Biochemist: A phenylalanine on a helix stands out at this site, close to a strand. What are we working with?

Structural biologist: The target is a barstar (barnase inhibitor) domain-containing protein from Flavobacteriaceae, and the binder is a nanobody. All structures and outcomes here are model predictions, so experiments might disagree.

Biochemist: The target sequence is: MKDKPISKNSKRKIFINGNICHNREDFWNAYTKEIDPESAKHFGKNLDAFNDAISAAGPGYPGECTIEITGTENLNKIFGTENFQYIIELLTKADFVDLITQEN

The starting nanobody is: QVQLQESGGGLVQPGGSLRLSCAASGFTFSLSYMNWVRQAPGEGREWVSSIGFSGAYKYYADSVKGRFTIARDNVKNTLYLLMDSLKSDDTAVYYCARQLVYRKGGVEDFDSWGQGTQVTVSS

This is the structural model for those sequences.
Amino acid sequence: MKDKPISKNSKRKIFINGNICHNREDFWNAYTKEIDPESAKHFGKNLDAFNDAISAAGPGYPGECTIEITGTENLNKIFGTENFQYIIELLTKADFVDLITQEN
Amino acid sequence: QVQLQESGGGLVQPGGSLRLSCAASGFTFSLSYMNWVRQAPGEGREWVSSIGFSGAYKYYADSVKGRFTIARDNVKNTLYLLMDSLKSDDTAVYYCARQLVYRKGGVEDFDSWGQGTQVTVSS
Repeated sequence: MKDKPISKNSKRKIFINGNICHNREDFWNAYTKEIDPESAKHFGKNLDAFNDAISAAGPGYPGECTIEITGTENLNKIFGTENFQYIIELLTKADFVDLITQEN
Repeated sequence: QVQLQESGGGLVQPGGSLRLSCAASGFTFSLSYMNWVRQAPGEGREWVSSIGFSGAYKYYADSVKGRFTIARDNVKNTLYLLMDSLKSDDTAVYYCARQLVYRKGGVEDFDSWGQGTQVTVSS
């Protein structure tokens, strides 16, 4: 049996309020505010960069975390369904991320 | 007041087909991953299939891969499961469920569930 390491306060919580985003850059800026500044420094703030960060631990890698995203209805309008679904898919497939979404 | 209502279950012979439907209301259907889960008598709940927002991403348990097809209609707010080549092992109550929490741990984190529809595969 393989237990997870002791997790007492081990997963950082990243909170992104999509309700106050007006464009894609607002979302990326909200994300980068929540991660290690050195990791954020070279993050390209686009979908390809996010894929590298999540799938390959590139710049923008958040570490083990819980990400809560609210305002998903607004974010879906901002990104369009195809792109927003891609963001969610990257996060749901990442073993080191727990994801919580709220439509408002 | 999230509501999910399954239908389309019934009695079918081995090798037969059924199409399950799940009518959804009370939430923005197109912004939730949706799931089918089944529970055979005396057993725990078994995840069957998942589908992403637009239907571009579909996932299946190994036990149903190639035989079942998940689909959604975001205009009608309806989730579907097309079941082909049914076997006695597919006998179960089938539930649709909404997912807003995405973590490793199976079906326990699914947010909202329907009442279920019985599928019985019997010769």

What do the binder mutations Thr28→Ser and Leu100→Asn do together?

Structural biologist: The design is less likely to bind, by the model. Originally, Thr28 in CDR1 hydrogen-bonds to target Glu103, and Leu100 in CDR3 pairs backbones with target Thr101. The variant has no reliable placement, and neither mutation can be blamed alone. The start remains our baseline, the best design so far.

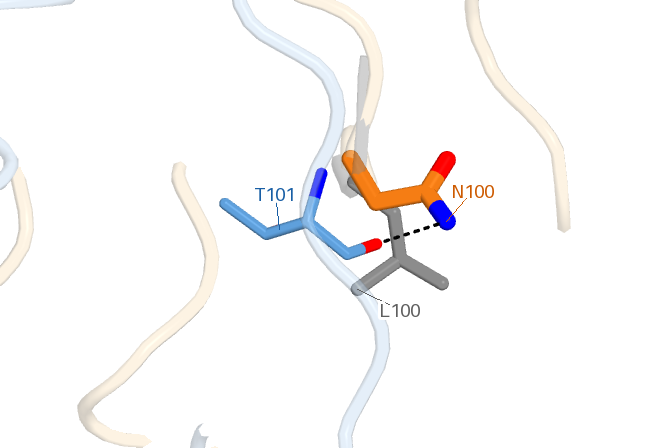
Leu100→Asn beside target Thr101, with the old side chain gray, the new one orange and target residues blue. Each close-up shows one of several predicted models, with close polar atoms joined by dashes; the text counts only contacts that most of the models share.

Biochemist: And Tyr33→Met with Gly52→Ser?

Structural biologist: Binding is predicted to be more likely, so both enter the baseline. In CDR1, Met33 gives up tyrosine's contacts with target Ile88 and Glu89, while Ser52 in CDR2 brings a hydroxyl and hydrogen-bonds to that glutamate. The binder shifts: its Leu31 replaces its Phe53 against target Phe84, and its Ser30 backbone bonds to target Gln85. Either mutation could be responsible.

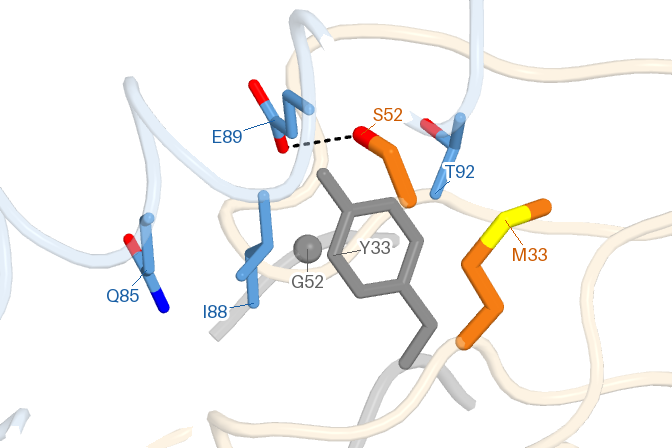
Tyr33→Met and Gly52→Ser with target Gln85, Ile88, Glu89 and Thr92.

Biochemist: What about Ser54→Gly with Arg103→Ser?

Structural biologist: That pair is far less likely to bind, by the model. Ser54 in CDR2 only grazes target Gln85 and Glu89, while Arg103 in CDR3 rests against target Asp98. Added flexibility or a lost positive charge could matter, but the variant's position is uncertain.

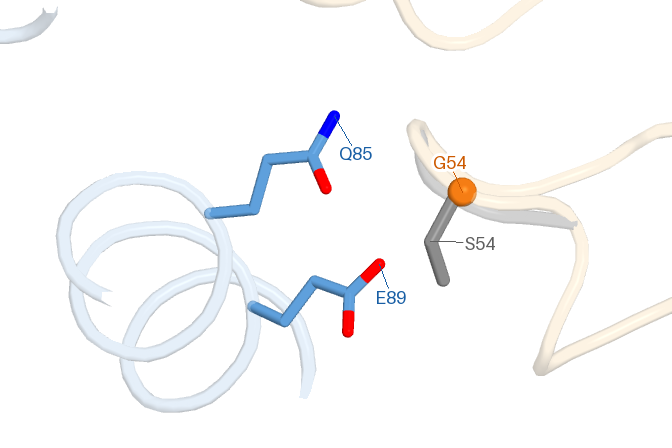
Ser54→Gly overlaid on the earlier pose, near target Gln85 and Glu89.

Biochemist: How does Gly105→Ile in CDR3 fare?

Structural biologist: The model makes binding far less likely. Gly105 has no lasting target contact and the variant cannot be placed reliably, so contacts don't explain it. Perhaps the loop needs glycine's backbone freedom.

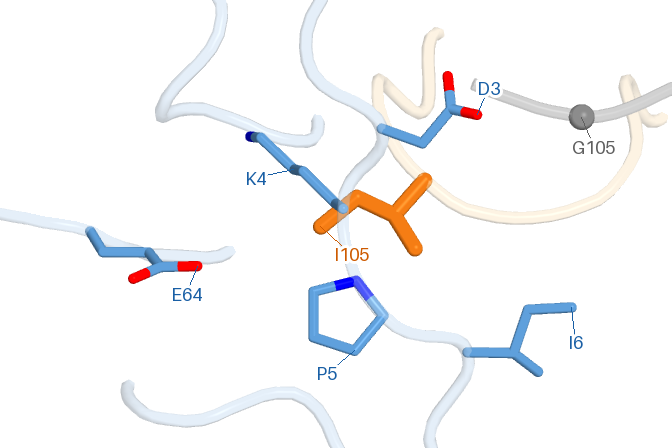
Gly105→Ile overlaid on the earlier pose, with target Asp3, Lys4, Pro5, Ile6 and Glu64.

Biochemist: And Phe27→Tyr in CDR1?

Structural biologist: The predicted chance of binding is essentially unchanged, so Phe27 stays. Either ring just brushes target Glu103, and the hydroxyl finds no new partner on the target.

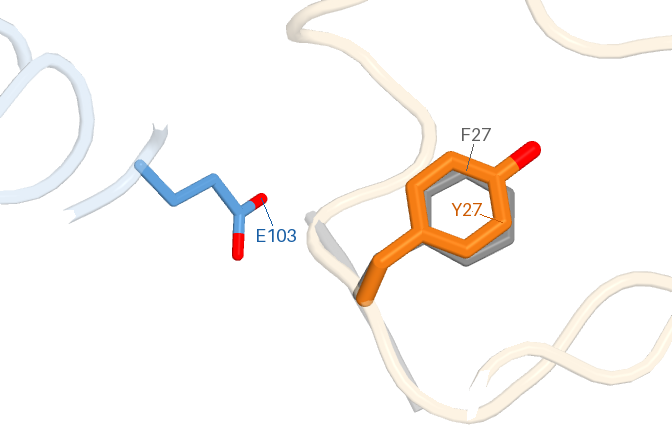
Phe27→Tyr beside target Glu103.

Biochemist: What happens with Leu31→Gly?

Structural biologist: It is far less likely to bind, by the model. Leu31 nestles against target Thr72, Asn76 and Phe84. Glycine presumably leaves that helical patch uncovered, and no dependable pose emerges.

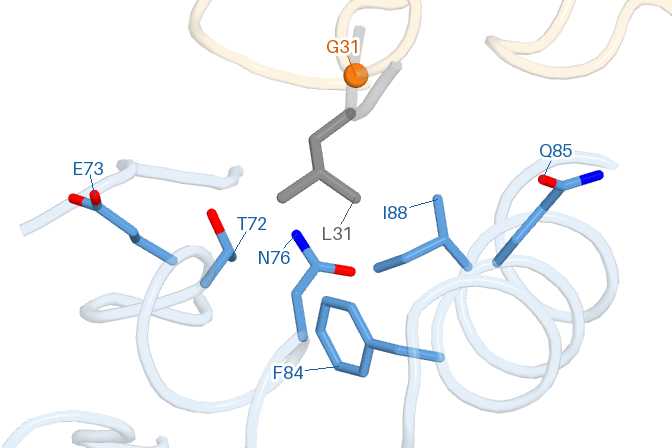
Leu31→Gly among target Thr72, Asn76, Phe84 and Ile88.

Biochemist: What of Val101→Met in CDR3?

Structural biologist: Binding becomes much less likely in the prediction. Valine lies against Ile100 on the target strand, whereas methionine yields no settled complex. A long, flexible chain may fit poorly there.

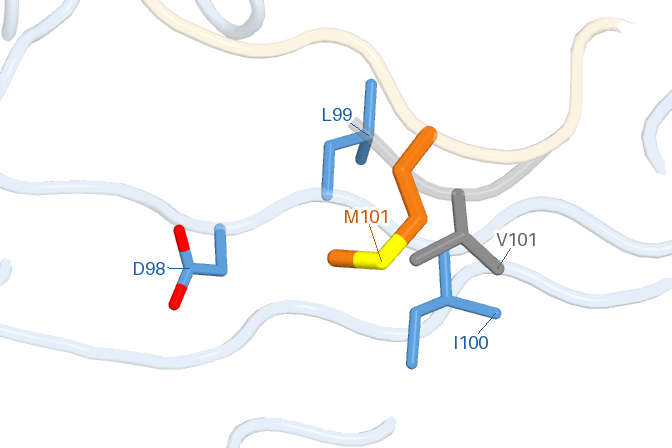
Val101→Met with target Asp98, Leu99 and Ile100.

Biochemist: And Val101→Phe?

Structural biologist: Also far less likely to bind, by the model, with no trustworthy pose. Both replacements are hydrophobic, which suggests that the contact with target Ile100 depends on valine's compact, branched shape.

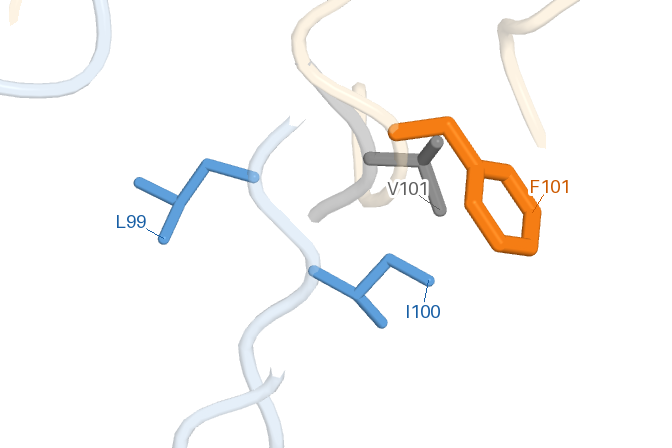
Val101→Phe with target Leu99 and Ile100.

Biochemist: How does the Leu100→Asp trial go?

Structural biologist: The computed likelihood of binding drops sharply. Leu100 bonds to target Thr101 through its backbone, and the variant's contacts are unresolved. Aspartate, like asparagine earlier, is a poor strand former and may disturb that pairing.

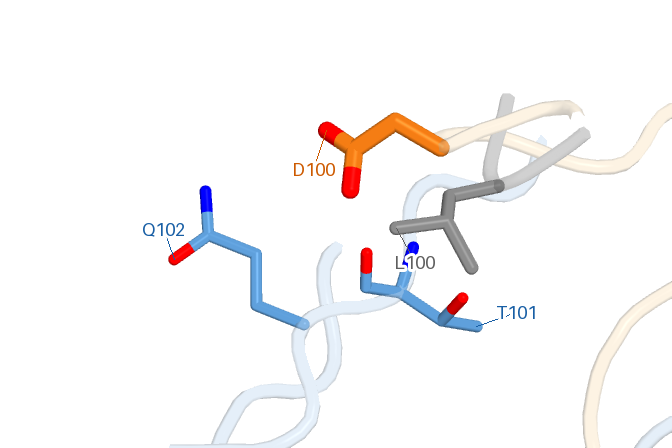
Leu100→Asp overlaid on the earlier pose, near target Thr101 and Gln102.

Biochemist: And Thr28→Glu?

Structural biologist: The model finds it far less likely to bind. Thr28's backbone bonds to target Glu103, so glutamate could bring two negative charges together. Without a credible pose, that remains an inference.

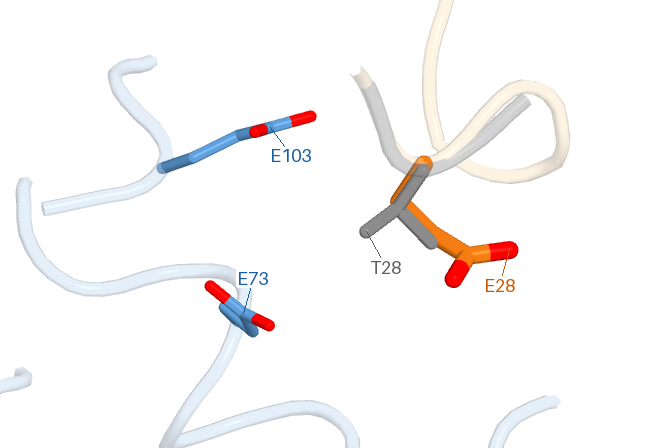
Thr28→Glu with target Glu73 and Glu103.

Biochemist: What about Leu31→Asn plus Arg103→Asn?

Structural biologist: Binding is far less likely, by the model. The pair replaces both the leucine against target Phe84 and the arginine against target Asp98. No clear arrangement results, and the two effects can't be separated.

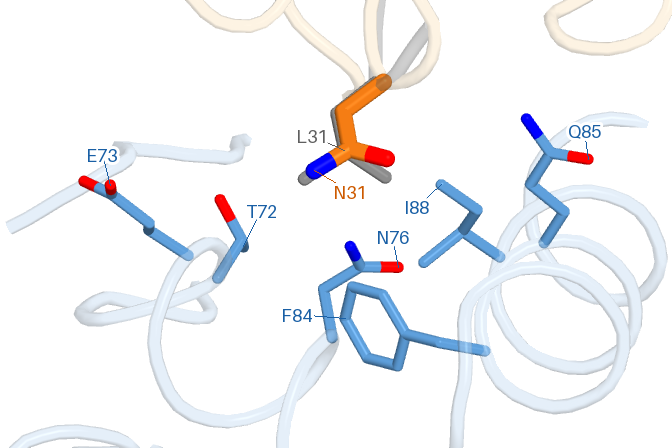
Leu31→Asn overlaid on the earlier pose, among target Thr72, Asn76 and Phe84.

Biochemist: And Tyr102→Asn in CDR3?

Structural biologist: This variant is predicted to be much less likely to bind. Tyr102 leans on target Thr92 and Leu99 and pairs backbones with the latter. Small, polar asparagine probably cannot cover that surface, though its placement is uncertain.

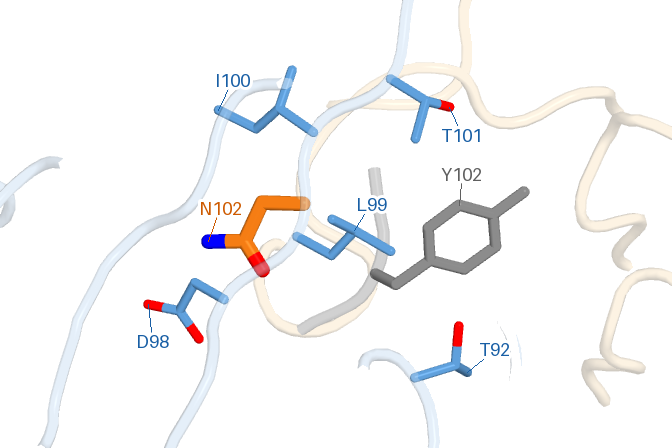
Tyr102→Asn near target Thr92 and Leu99.

Biochemist: What does Phe53→Pro in CDR2 do?

Structural biologist: It makes the design more likely to bind, by the model, and joins the baseline. Phenylalanine spans target Gln85, Ile88, Glu89 and Thr92; proline touches target Glu89 and makes a backbone hydrogen bond to target Gln85. Binder Leu31 now reaches target Ile88 and binder Ser54 meets target Gln85, although binder Leu100 loses one bond to target Thr101. The smaller residue may let its neighbors settle closer.

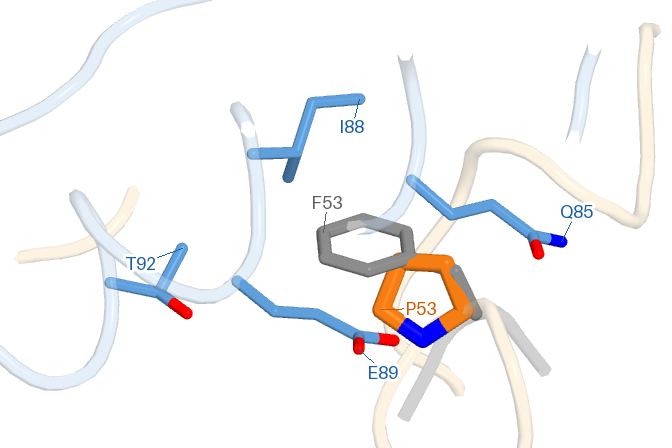
Phe53→Pro with target Gln85, Ile88, Glu89 and Thr92.

Biochemist: How about Tyr102→Arg?

Structural biologist: Far less likely to bind, the model says. Arginine keeps the backbone pairing with target Leu99, hydrogen-bonds to target Thr92 and forms a salt bridge with target Asp95. But packing against that leucine disappears, and binder Thr28, Leu31 and Ser52 each lose a contact. The new polar bonds apparently don't compensate.

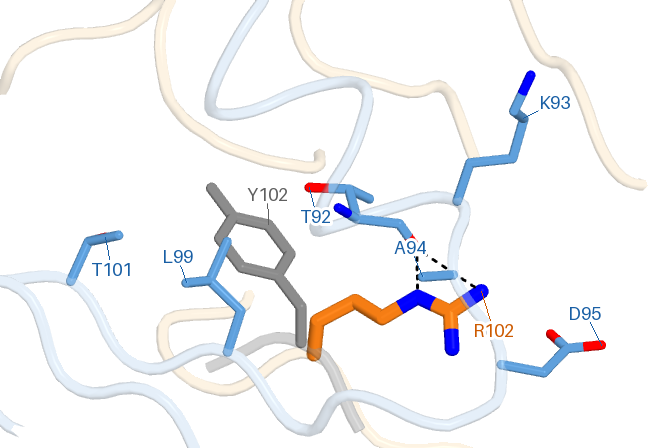
Tyr102→Arg with target Thr92, Asp95 and Leu99.

Biochemist: And Pro53→His?

Structural biologist: Predicted binding becomes far less likely. Proline's contacts with target Gln85 and Glu89 give way to an undetermined pose. A ring that is both bulky and polar may suit this helix face poorly.

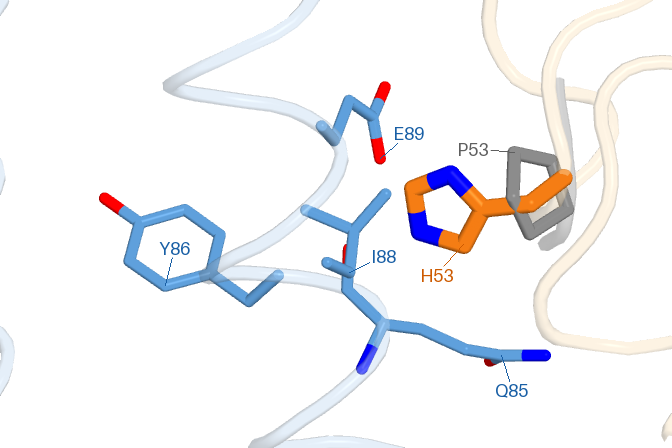
Pro53→His with target Gln85, Tyr86, Ile88 and Glu89.

Biochemist: What about Pro53→Val with Tyr102→Leu?

Structural biologist: It is about as likely to bind, by the model, so the baseline stands. Val53 contacts target Gln85, Ile88 and Glu89, while binder Leu31 loses that isoleucine. Leu102 reproduces tyrosine's contacts with target Thr92 and Leu99, suggesting that hydrophobic bulk matters more than aromaticity.

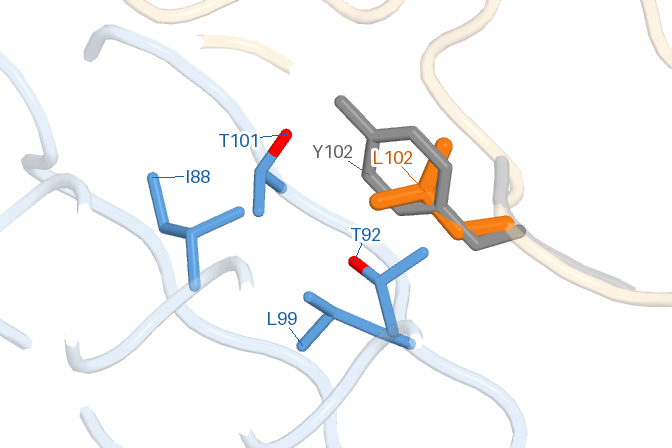
Tyr102→Leu with target Ile88, Thr92, Leu99 and Thr101.

Biochemist: And Leu100→Thr?

Structural biologist: The model rates it more likely to bind, and it becomes the baseline. The backbone bond to target Thr101 is unchanged, so contacts don't explain the gain. Threonine favors strands, unlike aspartate and asparagine, and may steady the pairing.

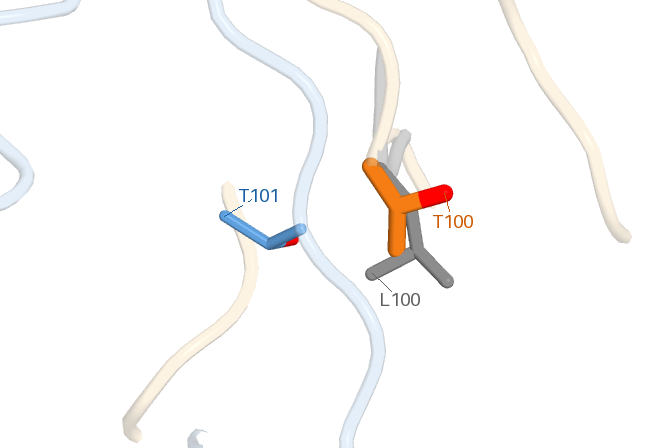
Leu100→Thr beside target Thr101.

Biochemist: What do Ser30→Gly and Leu31→Asn do?

Structural biologist: Together they leave binding far less likely, by the model. Gly30 keeps the backbone bond to target Gln85, but binder Pro53 loses its own. Asn31 still touches target Asn76 and Phe84 while losing target Thr72 and Ile88. Reduced hydrophobic packing would fit the other Leu31 trials, though glycine may contribute.

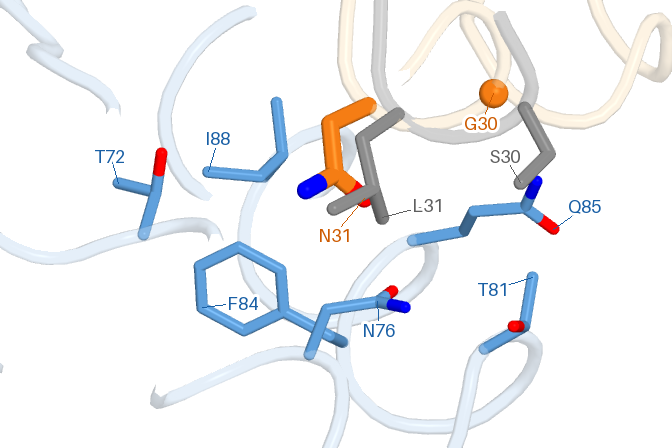
Ser30→Gly and Leu31→Asn with target Thr72, Asn76, Phe84, Gln85 and Ile88.

Biochemist: Where does that leave the design?

Structural biologist: The overall best carries Tyr33→Met, Gly52→Ser, Phe53→Pro and Leu100→Thr. By the model, it is far more likely to bind than the start, and its interface is confidently predicted.

Its sequence is: QVQLQESGGGLVQPGGSLRLSCAASGFTFSLSMMNWVRQAPGEGREWVSSISPSGAYKYYADSVKGRFTIARDNVKNTLYLLMDSLKSDDTAVYYCARQTVYRKGGVEDFDSWGQGTQVTVSS

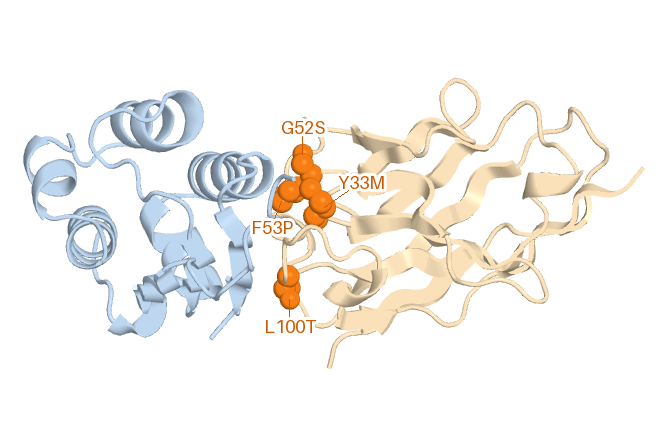
The final complex, with the target pale blue, the binder pale orange and side chains that differ from the start as orange spheres.

Biochemist: So what does this target want from a binder?

Structural biologist: The predictions favor gripping its helices and its strand together. On the helices, they favor binder Leu31 against target Phe84 and Ile88, a compact residue such as proline at binder position 53, and binder Ser52 and Ser54 hydrogen-bonding to target Glu89.

Along the strand, they favor backbone pairing from binder positions 100 and 102, with threonine at 100, valine at 101 against target Ile100, and tyrosine, or possibly leucine, at 102 over target Thr92 and Leu99. Binder Arg103 stays beside target Asp98, although no trial isolates its role.

In the binder, they disfavor acids at 28 and 100, loss of hydrophobic bulk at 31, histidine at 53, larger residues at 101, asparagine or arginine at 102, and isoleucine in place of Gly105.